# A nanobody interface with a CHRD domain-containing protein

The starting design was a 124-residue nanobody that sat against a CHRD domain-containing protein mainly through its third binding loop, CDR3, with some help from CDR2. All structures and binding effects described here were computed, and experiments would be needed to confirm them.

Target sequence: MRIQSLAPTLSALAVSTAFLFASPAMAETVKMKATLDGGQQNPAVTTRGKGTATLTFDTTSKKLSWNVKYSGLSGAATAAHIHGPAAMGENAGVAIPFKGKLKSPIKGSAVLTDAQAADLMAGKDYINVHTAANKDGEIRGQIEKAAAAM

Starting nanobody: QLQLVESGGGLVQAGGSLRLSCTASGRIYNAGWFRQGPGKEREFVASISWYIETTYYADSVKGRFTISRDNAKNTLYLQMNSLKSEDTAVYYCAKPRANSSSEYYLEPDDYDVWGKGTRVTVSS

Computed backbone of the complex, before any changes:
């Protein structure tokens, strides 16, 4: 008795290979803030200048974004940066320059090195806004975590 | 207080090379080299930034000079190649003021610690 295997004309792999790309676990976004004033300078600066900053840090890409709002400076901002490594009350050199327009609001982003990211996450960075009257900085604010973003 | 000591200056023929060293009494994060030629003001040569890992050069030295540092030795270097007679000067290393407003440390006013200098003479 012959065993006949039928050649299957399988109509179509109707298999949708649903590649569920597992989205990478949501990139961890750390929200940060700073309050800027003259009293945080060392030595302290008497000024009407004040500001606030909001920042976001993506721990996967190491991208830092900032939005710095200020008012009441003694004159036009001549430079603005993140400085570090320094604790509150300590002075440090430029860590991340803010490129572009210095008129409020100052917006920008940079991809951090591992060293920059470590200092930022350890709270060792501050925002500094410089003016002609205050070349070493008029208003300053230590960067701190605001809340964990999920 | 941080102290800076330059070395490696001397007499060299045009087209030659020298390497200057600047030894610091402590860690150098940001630093620069300046020079003062005969009858000239002190001028920027090169700078190096720690965090942005960026070097800057005066146009007159680009492609010929290289700034670098060795953090383990607290030492800053200036490698000078293809030297010209206009490179004759006293060379100074310097450390920027903490809180300097400069992004690239191009101006002498950005600096608060200076070495005593080392003389470089380029003969034709």
């Amino acid at each position: 008795m012959r065993i006949q295997s039928l050649a299957p004309t399988l109509s179509a792999l109707a298999v949708s290979t649903a590649f569920l790309f597992a989205s990478p676990a949501m990139a961890e976004t750390v929200k940060m803030k700073a309050t800027l004033d003259g009293g945080q300078q060392n030595p302290a600066v008497t000024t009407r200048g004040k500001g606030t900053a909001t920042l976001t840090f993506d721990t996967t890409s190491k991208k830092l974004s900032w939005n710095v709002k200020y008012s009441g400076l003694s004159g036009a901002a001549t430079a603005a940066h993140i400085h570090g490594p320094a604790a509150m009350g300590e002075n440090a050199g430029v860590a991340i320059p803010f490129k572009g327009k210095l008129k409020s609001p100052i917006k920008g982003s940079a991809v951090l090195t591992d060293a920059q990211a470590a200092d930022l996450m350890a709270g060792k960075d501050y925002i500094n806004v410089h003016t002609a009257a205050n070349k070493d900085g008029e208003i300053r604010g230590q960067i701190e975590k605001a809340a964990a973003a999920m | 207080q941080l102290q800076l000591v330059e070395s490696g200056g001397g007499l060299v023929q045009a087209g030659g090379s020298l390497r200057l060293s600047c030894t610091a009494s402590g860690r150098i994060y940001n630093a620069g080299w300046f020079r003062q030629g005969p009858g000239k003001e002190r001028e920027f040569v090169a700078s190096i930034s720690w965090y942005i890992e960026t070097t800057y050069y005066a146009d007159s030295v680009k492609g010929r000079f290289t700034i670098s540092r060795d953090n383990a030795k607290n030492t800053l270097y200036l490698q000078m190649n293809s030297l010209k007679s206009e490179d004759t000067a006293v060379y100074y290393c310097a450390k920027p003021r903490a809180n300097s407003s400069s992004e690239y440390y191009l101006e002498p006013d950005d600096y608060d610690v200076w070495g005593k200098g080392t003389r470089v003479t380029v003969s034709s």

Numbering is sequential along each chain and follows no antibody scheme. Residues belong to the binder unless marked as the target's.

At the centre, N99 hydrogen-bonded to target N91, Y126 and N128 and paired its backbone with that of target A92. Beside it, R97 formed a salt bridge with target D136, and A98 rested on target N91 and A92. S101 lay against target H130 and E103 against target P97, while Y105 bonded to the backbone of target V94. In CDR2, Y51 touched target A95.

## The centre of CDR3

Carrying R97E, S100N and E103N, the first round's variant was predicted to be a weaker binder than the parent sequence, meaning the best design so far. It could not be placed reliably on the target, and the edits were dropped. R97E put a negative charge where arginine had paired with target D136, a plausible source of repulsion, although its effect could not be separated from those of the new asparagines.

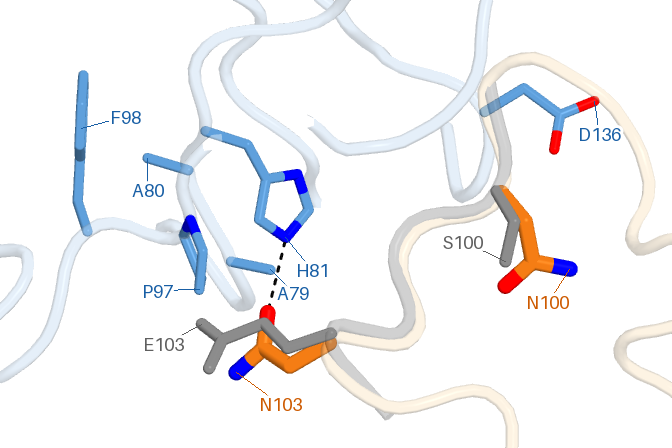
E103N and S100N near target H81, P97 and D136, with old side chains in gray, new ones in orange and target residues in blue. Each close-up shows one of several predicted models, with close polar atoms joined by dashes; the text counts only contacts that most of the models share.

With N99F made in round two, recognition of the target was expected to deteriorate. No dependable binding geometry emerged. Phenylalanine is bulkier than asparagine and lacks the amide that bonded to target N91, Y126 and N128, so either size or lost polarity may have been responsible. N99 was retained.

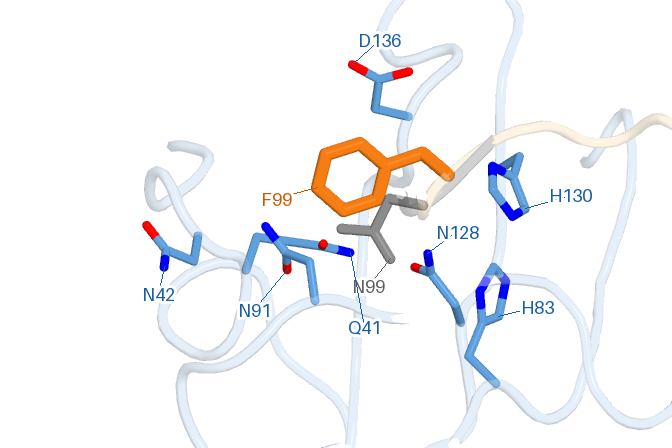
N99F among target N91, N128 and D136.

In the presence of N99M and S101R, modelled binding appeared diminished, and the complex was uncertain. Methionine is flexible but could hardly replace the hydrogen bonds of N99, while arginine brought length and charge where a small serine had met target H130. Neither edit was kept.

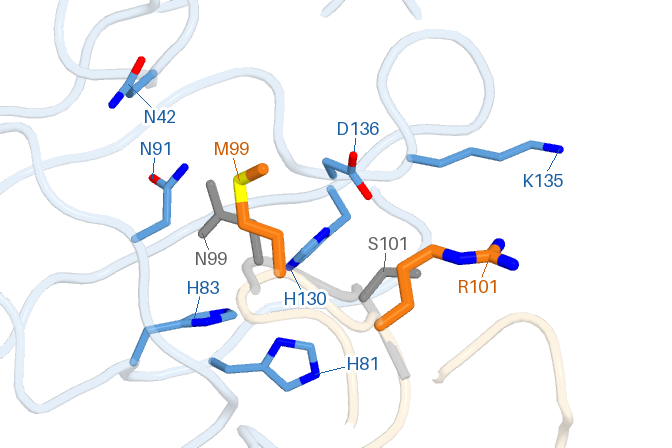
N99M and S101R beside target N91, H130 and K135.

Relative to the parent sequence, N99L, E103N and Y104D weakened the predicted association, leaving no trustworthy placement. E103 had lain against target P97, and Y104 had only grazed target K99. Leucine resembles asparagine in size, which hinted that polarity mattered at binder position 99, but the accompanying edits clouded that inference. The starting design remained the parent.

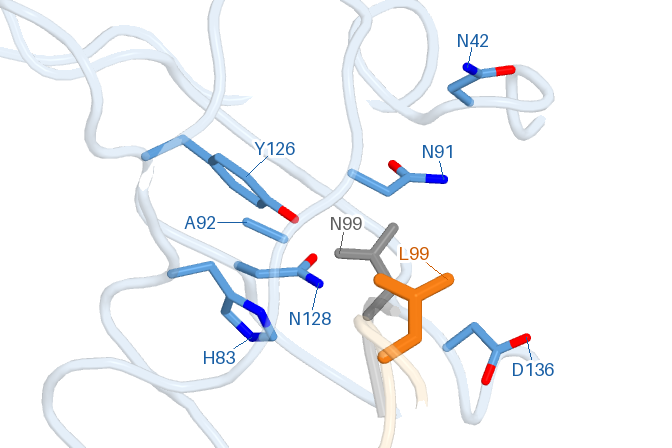
N99L near target N91, Y126 and N128.

All told, the S100G variant of round five was predicted to bind far more strongly, and it became the parent sequence. Serine had brushed target H81, H83, V94, H130 and D136. Glycine kept these faint contacts except the one with target H81, and Y105 lost its bond to target V94. The contacts did not explain the gain, though glycine may have relieved crowding or allowed a more favorable backbone turn.

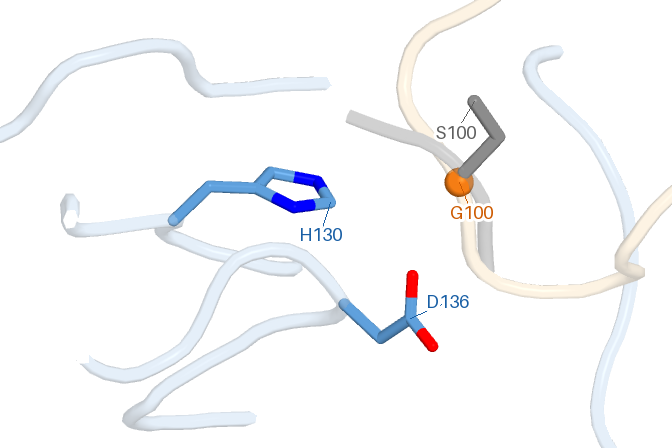
S100G next to target H130 and D136.

## CDR3 and its neighbouring loops

Carrying Y29D and S101Y, the binder was predicted to be much weaker than its new parent, and both edits were discarded. In CDR1, aspartate gave up the contact between Y29 and target P85. Y101 settled against target H130 and K135, and CDR2 rearranged its contacts: I52 met target P97, while Y51 gained a backbone hydrogen bond to target Q116 but stopped packing against target A115 and D119. The new contacts apparently did not repay the losses.

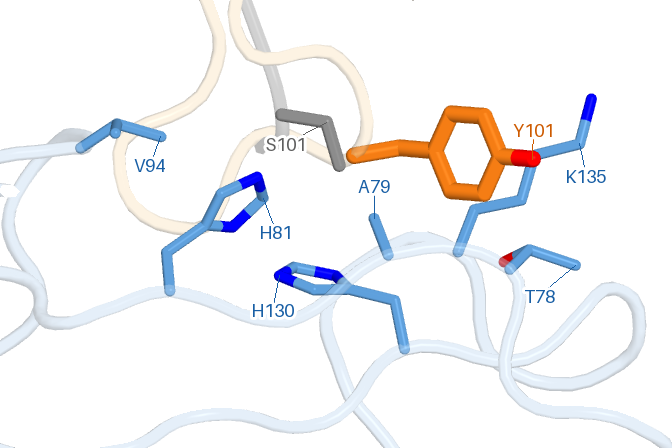
S101Y beside target H81, H130 and K135.

With N99V, G100L and Y105V made in round seven, recognition was expected to deteriorate sharply. The variant had no reliable orientation and was set aside. In the parent, N99 bonded to target Q41, Y126 and N128 and to the backbone of target D136, whereas Y105 merely skimmed the surface. Loss of that polar network and crowding by leucine were both plausible causes.

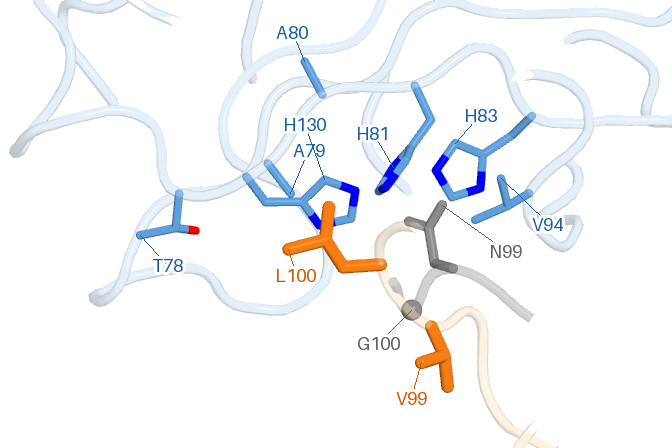
N99V and G100L, laid onto the earlier design's pose, near target H81, H83 and H130.

In the presence of Y29W, S101G and Y105P, computed binding appeared greatly diminished. Tryptophan preserved the contact with target P85, and G101 formed a backbone-to-backbone bond with target K135. However, P105 made no lasting contact, and Y51 lost its packing against target A115. Glycine and proline may have altered the preferred shape of CDR3, and none of the edits was kept.

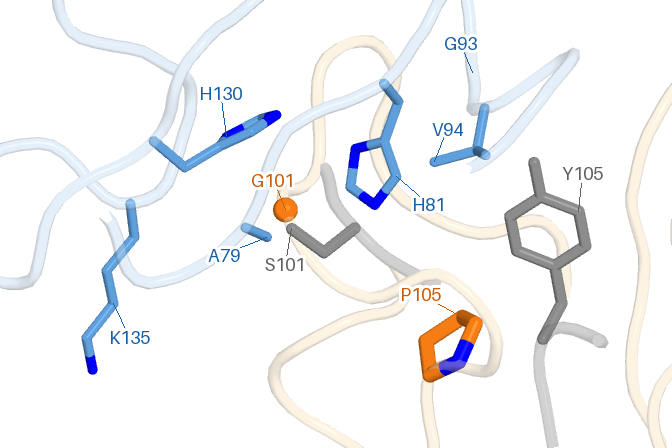
S101G and Y105P with target G93, V94, H130 and K135.

Relative to the parent sequence, Y51I, A98V and S101D greatly weakened the predicted association and were rejected, with no credible complex obtained. In the parent, Y51 spread across target G84, P85, A95, A115, Q116 and D119, hydrogen-bonding to the last. Isoleucine offered neither that reach nor a hydroxyl, although added bulk at binder position 98 or charge at 101 could also have contributed.

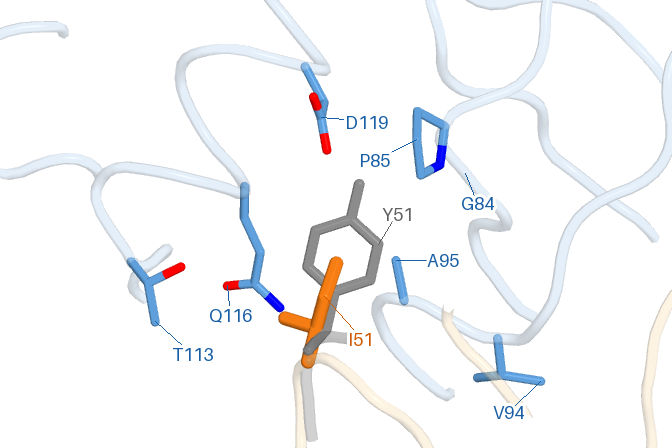
Y51I among target P85, A95, Q116 and D119.

All told, round ten's A98I and S101T variant was computed to bind far more weakly. Its placement was unresolved, and the parent stood. Both edits introduced branching close to the backbone, where alanine had fitted against target N91 and A92 and serine had skirted target H81 and H130. At least one of these sites probably had little room to spare.

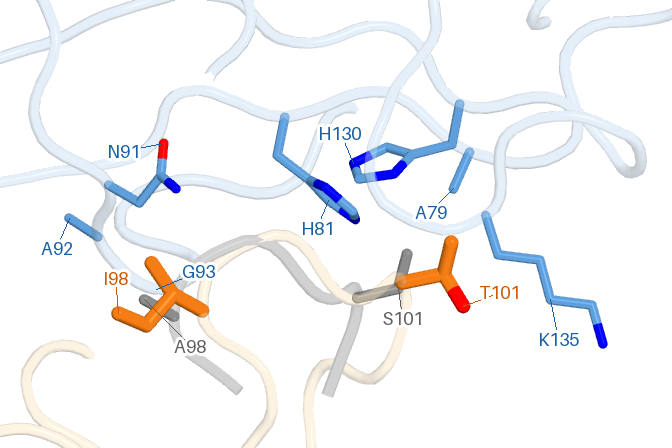
A98I and S101T near target H81, N91, A92 and H130.

Carrying Y51R, G100L and E103Y, the nanobody was predicted to be a far weaker binder, and the edits were not adopted. They replaced the tyrosine bonded to target D119, the glycine near target H130 and the glutamate lying on target P97. Without a reliable structure, blame was hard to assign, though the involvement of G100L again fitted a need for glycine.

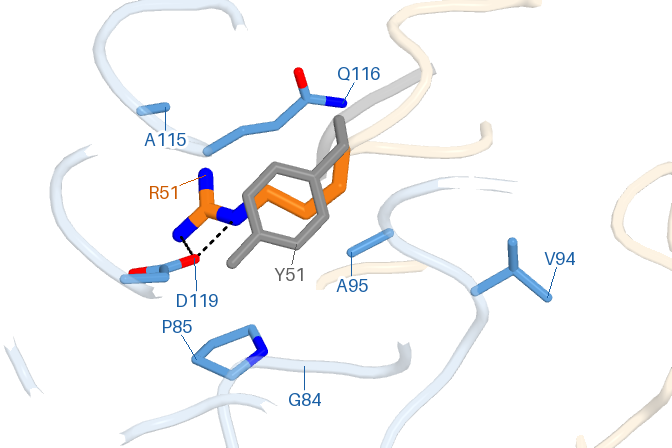
Y51R near target A95, A115, Q116 and D119.

With Y105H made alone in round twelve, recognition was expected to deteriorate markedly, so tyrosine stayed. It had only lightly touched target G93 and V94, and histidine held no consistent contact. So small a change at the interface did not account for the penalty; the tyrosine may instead have supported the loop's conformation.

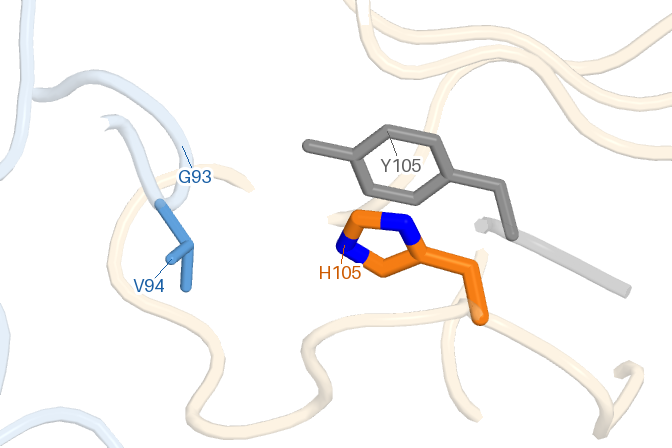
Y105H beside target G93 and V94.

## CDR2 and the interface rim

In the presence of Y51R, I52M and Y104E, modelled binding appeared enhanced, and all three entered the parent sequence. R51 replaced tyrosine's hydrogen bond to target D119, on a helix, with a salt bridge and added a backbone hydrogen bond to target Q116. Where isoleucine had scarcely reached the surface, the longer M52 lay across a nonpolar patch of target V94, A95 and P97. Elsewhere, E53 gained packing and a hydrogen bond with target T113, and N99 gained a backbone bond to target N128. Binder position 104 made no stable contact before or after. This round could not apportion credit among the edits.

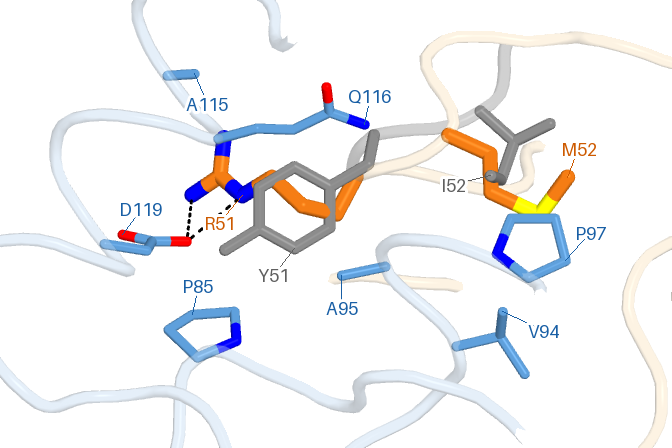
Y51R and I52M with target V94, A95, P97, Q116 and D119.

Relative to that parent, N30D and P108A strengthened the predicted association and were both carried forward. In CDR1, asparagine had grazed target G93, and aspartate grazed target V94 as well. Neither proline nor alanine at binder position 108 engaged the target steadily, so the contacts left this improvement unexplained.

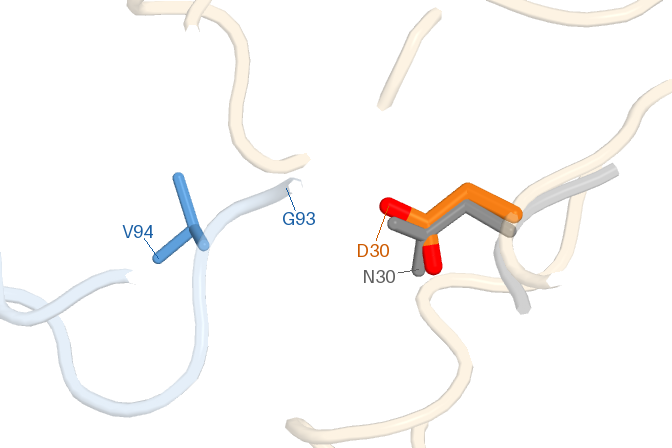
N30D beside target G93 and V94.

All told, the R51Y variant of round fifteen was predicted to bind far more weakly, and arginine was retained. The restored tyrosine recovered its contacts with target G84 and P85 but offered target D119 a hydrogen bond in place of the salt bridge. M52 also lost its packing against target V94 and A95, and E53 its bond to target T113. This lone edit showed the value of R51 in this background, probably through both charge pairing and the positioning of its neighbours.

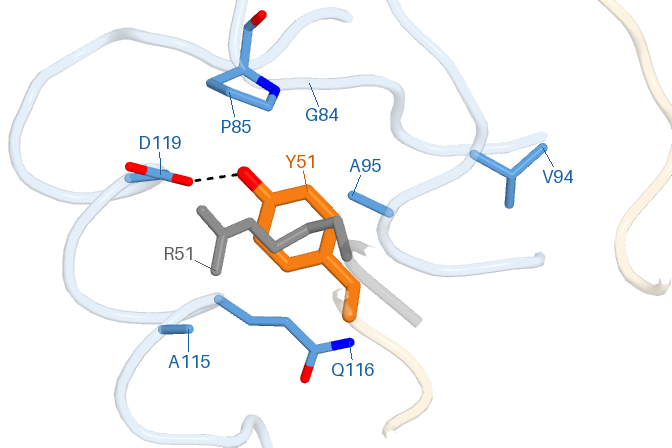
R51Y among target G84, P85, Q116 and D119.

## The interface as a whole

The best design combined N30D, Y51R, I52M, S100G, Y104E and P108A. It was predicted to bind far better than the starting design, with moderate confidence in the modelled interface.

Final nanobody: QLQLVESGGGLVQAGGSLRLSCTASGRIYDAGWFRQGPGKEREFVASISWRMETTYYADSVKGRFTISRDNAKNTLYLQMNSLKSEDTAVYYCAKPRANGSSEEYLEADDYDVWGKGTRVTVSS

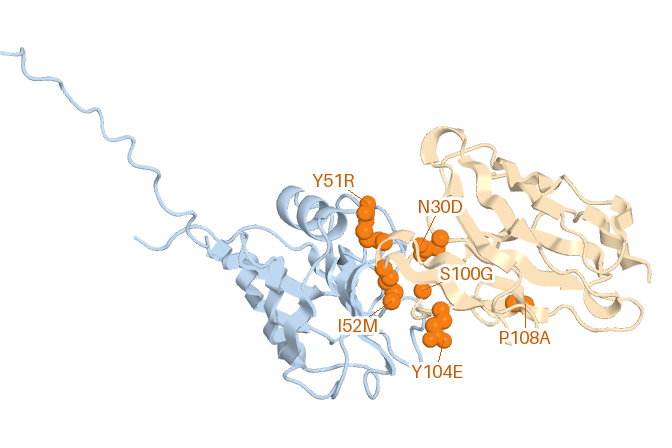
The whole final complex, with the target in pale blue, the binder in pale orange and side chains that differ from the start as orange spheres.

In CDR3, the predictions favored asparagine at position 99, bonding to target Q41, Y126 and N128, flanked by a small A98, a glycine at 100 and a compact S101. Around this centre, the best design kept R97 paired with target D136, E103 bonded to target H81, and tyrosine at 105. In CDR2, the favored arrangement placed a positive R51 against target D119, a flexible nonpolar M52 over target V94, A95 and P97, and a polar E53 at target T113. The aromatic W50 joined Y29 in covering target P85.

The predictions argued against nonpolar residues at binder position 99, histidine at 105 and a return to tyrosine at 51 in the remodelled CDR2. More tentatively, since these edits came only in combinations, they also disfavored added bulk at 98, 100 or 101 and negative charge at 29 or 97.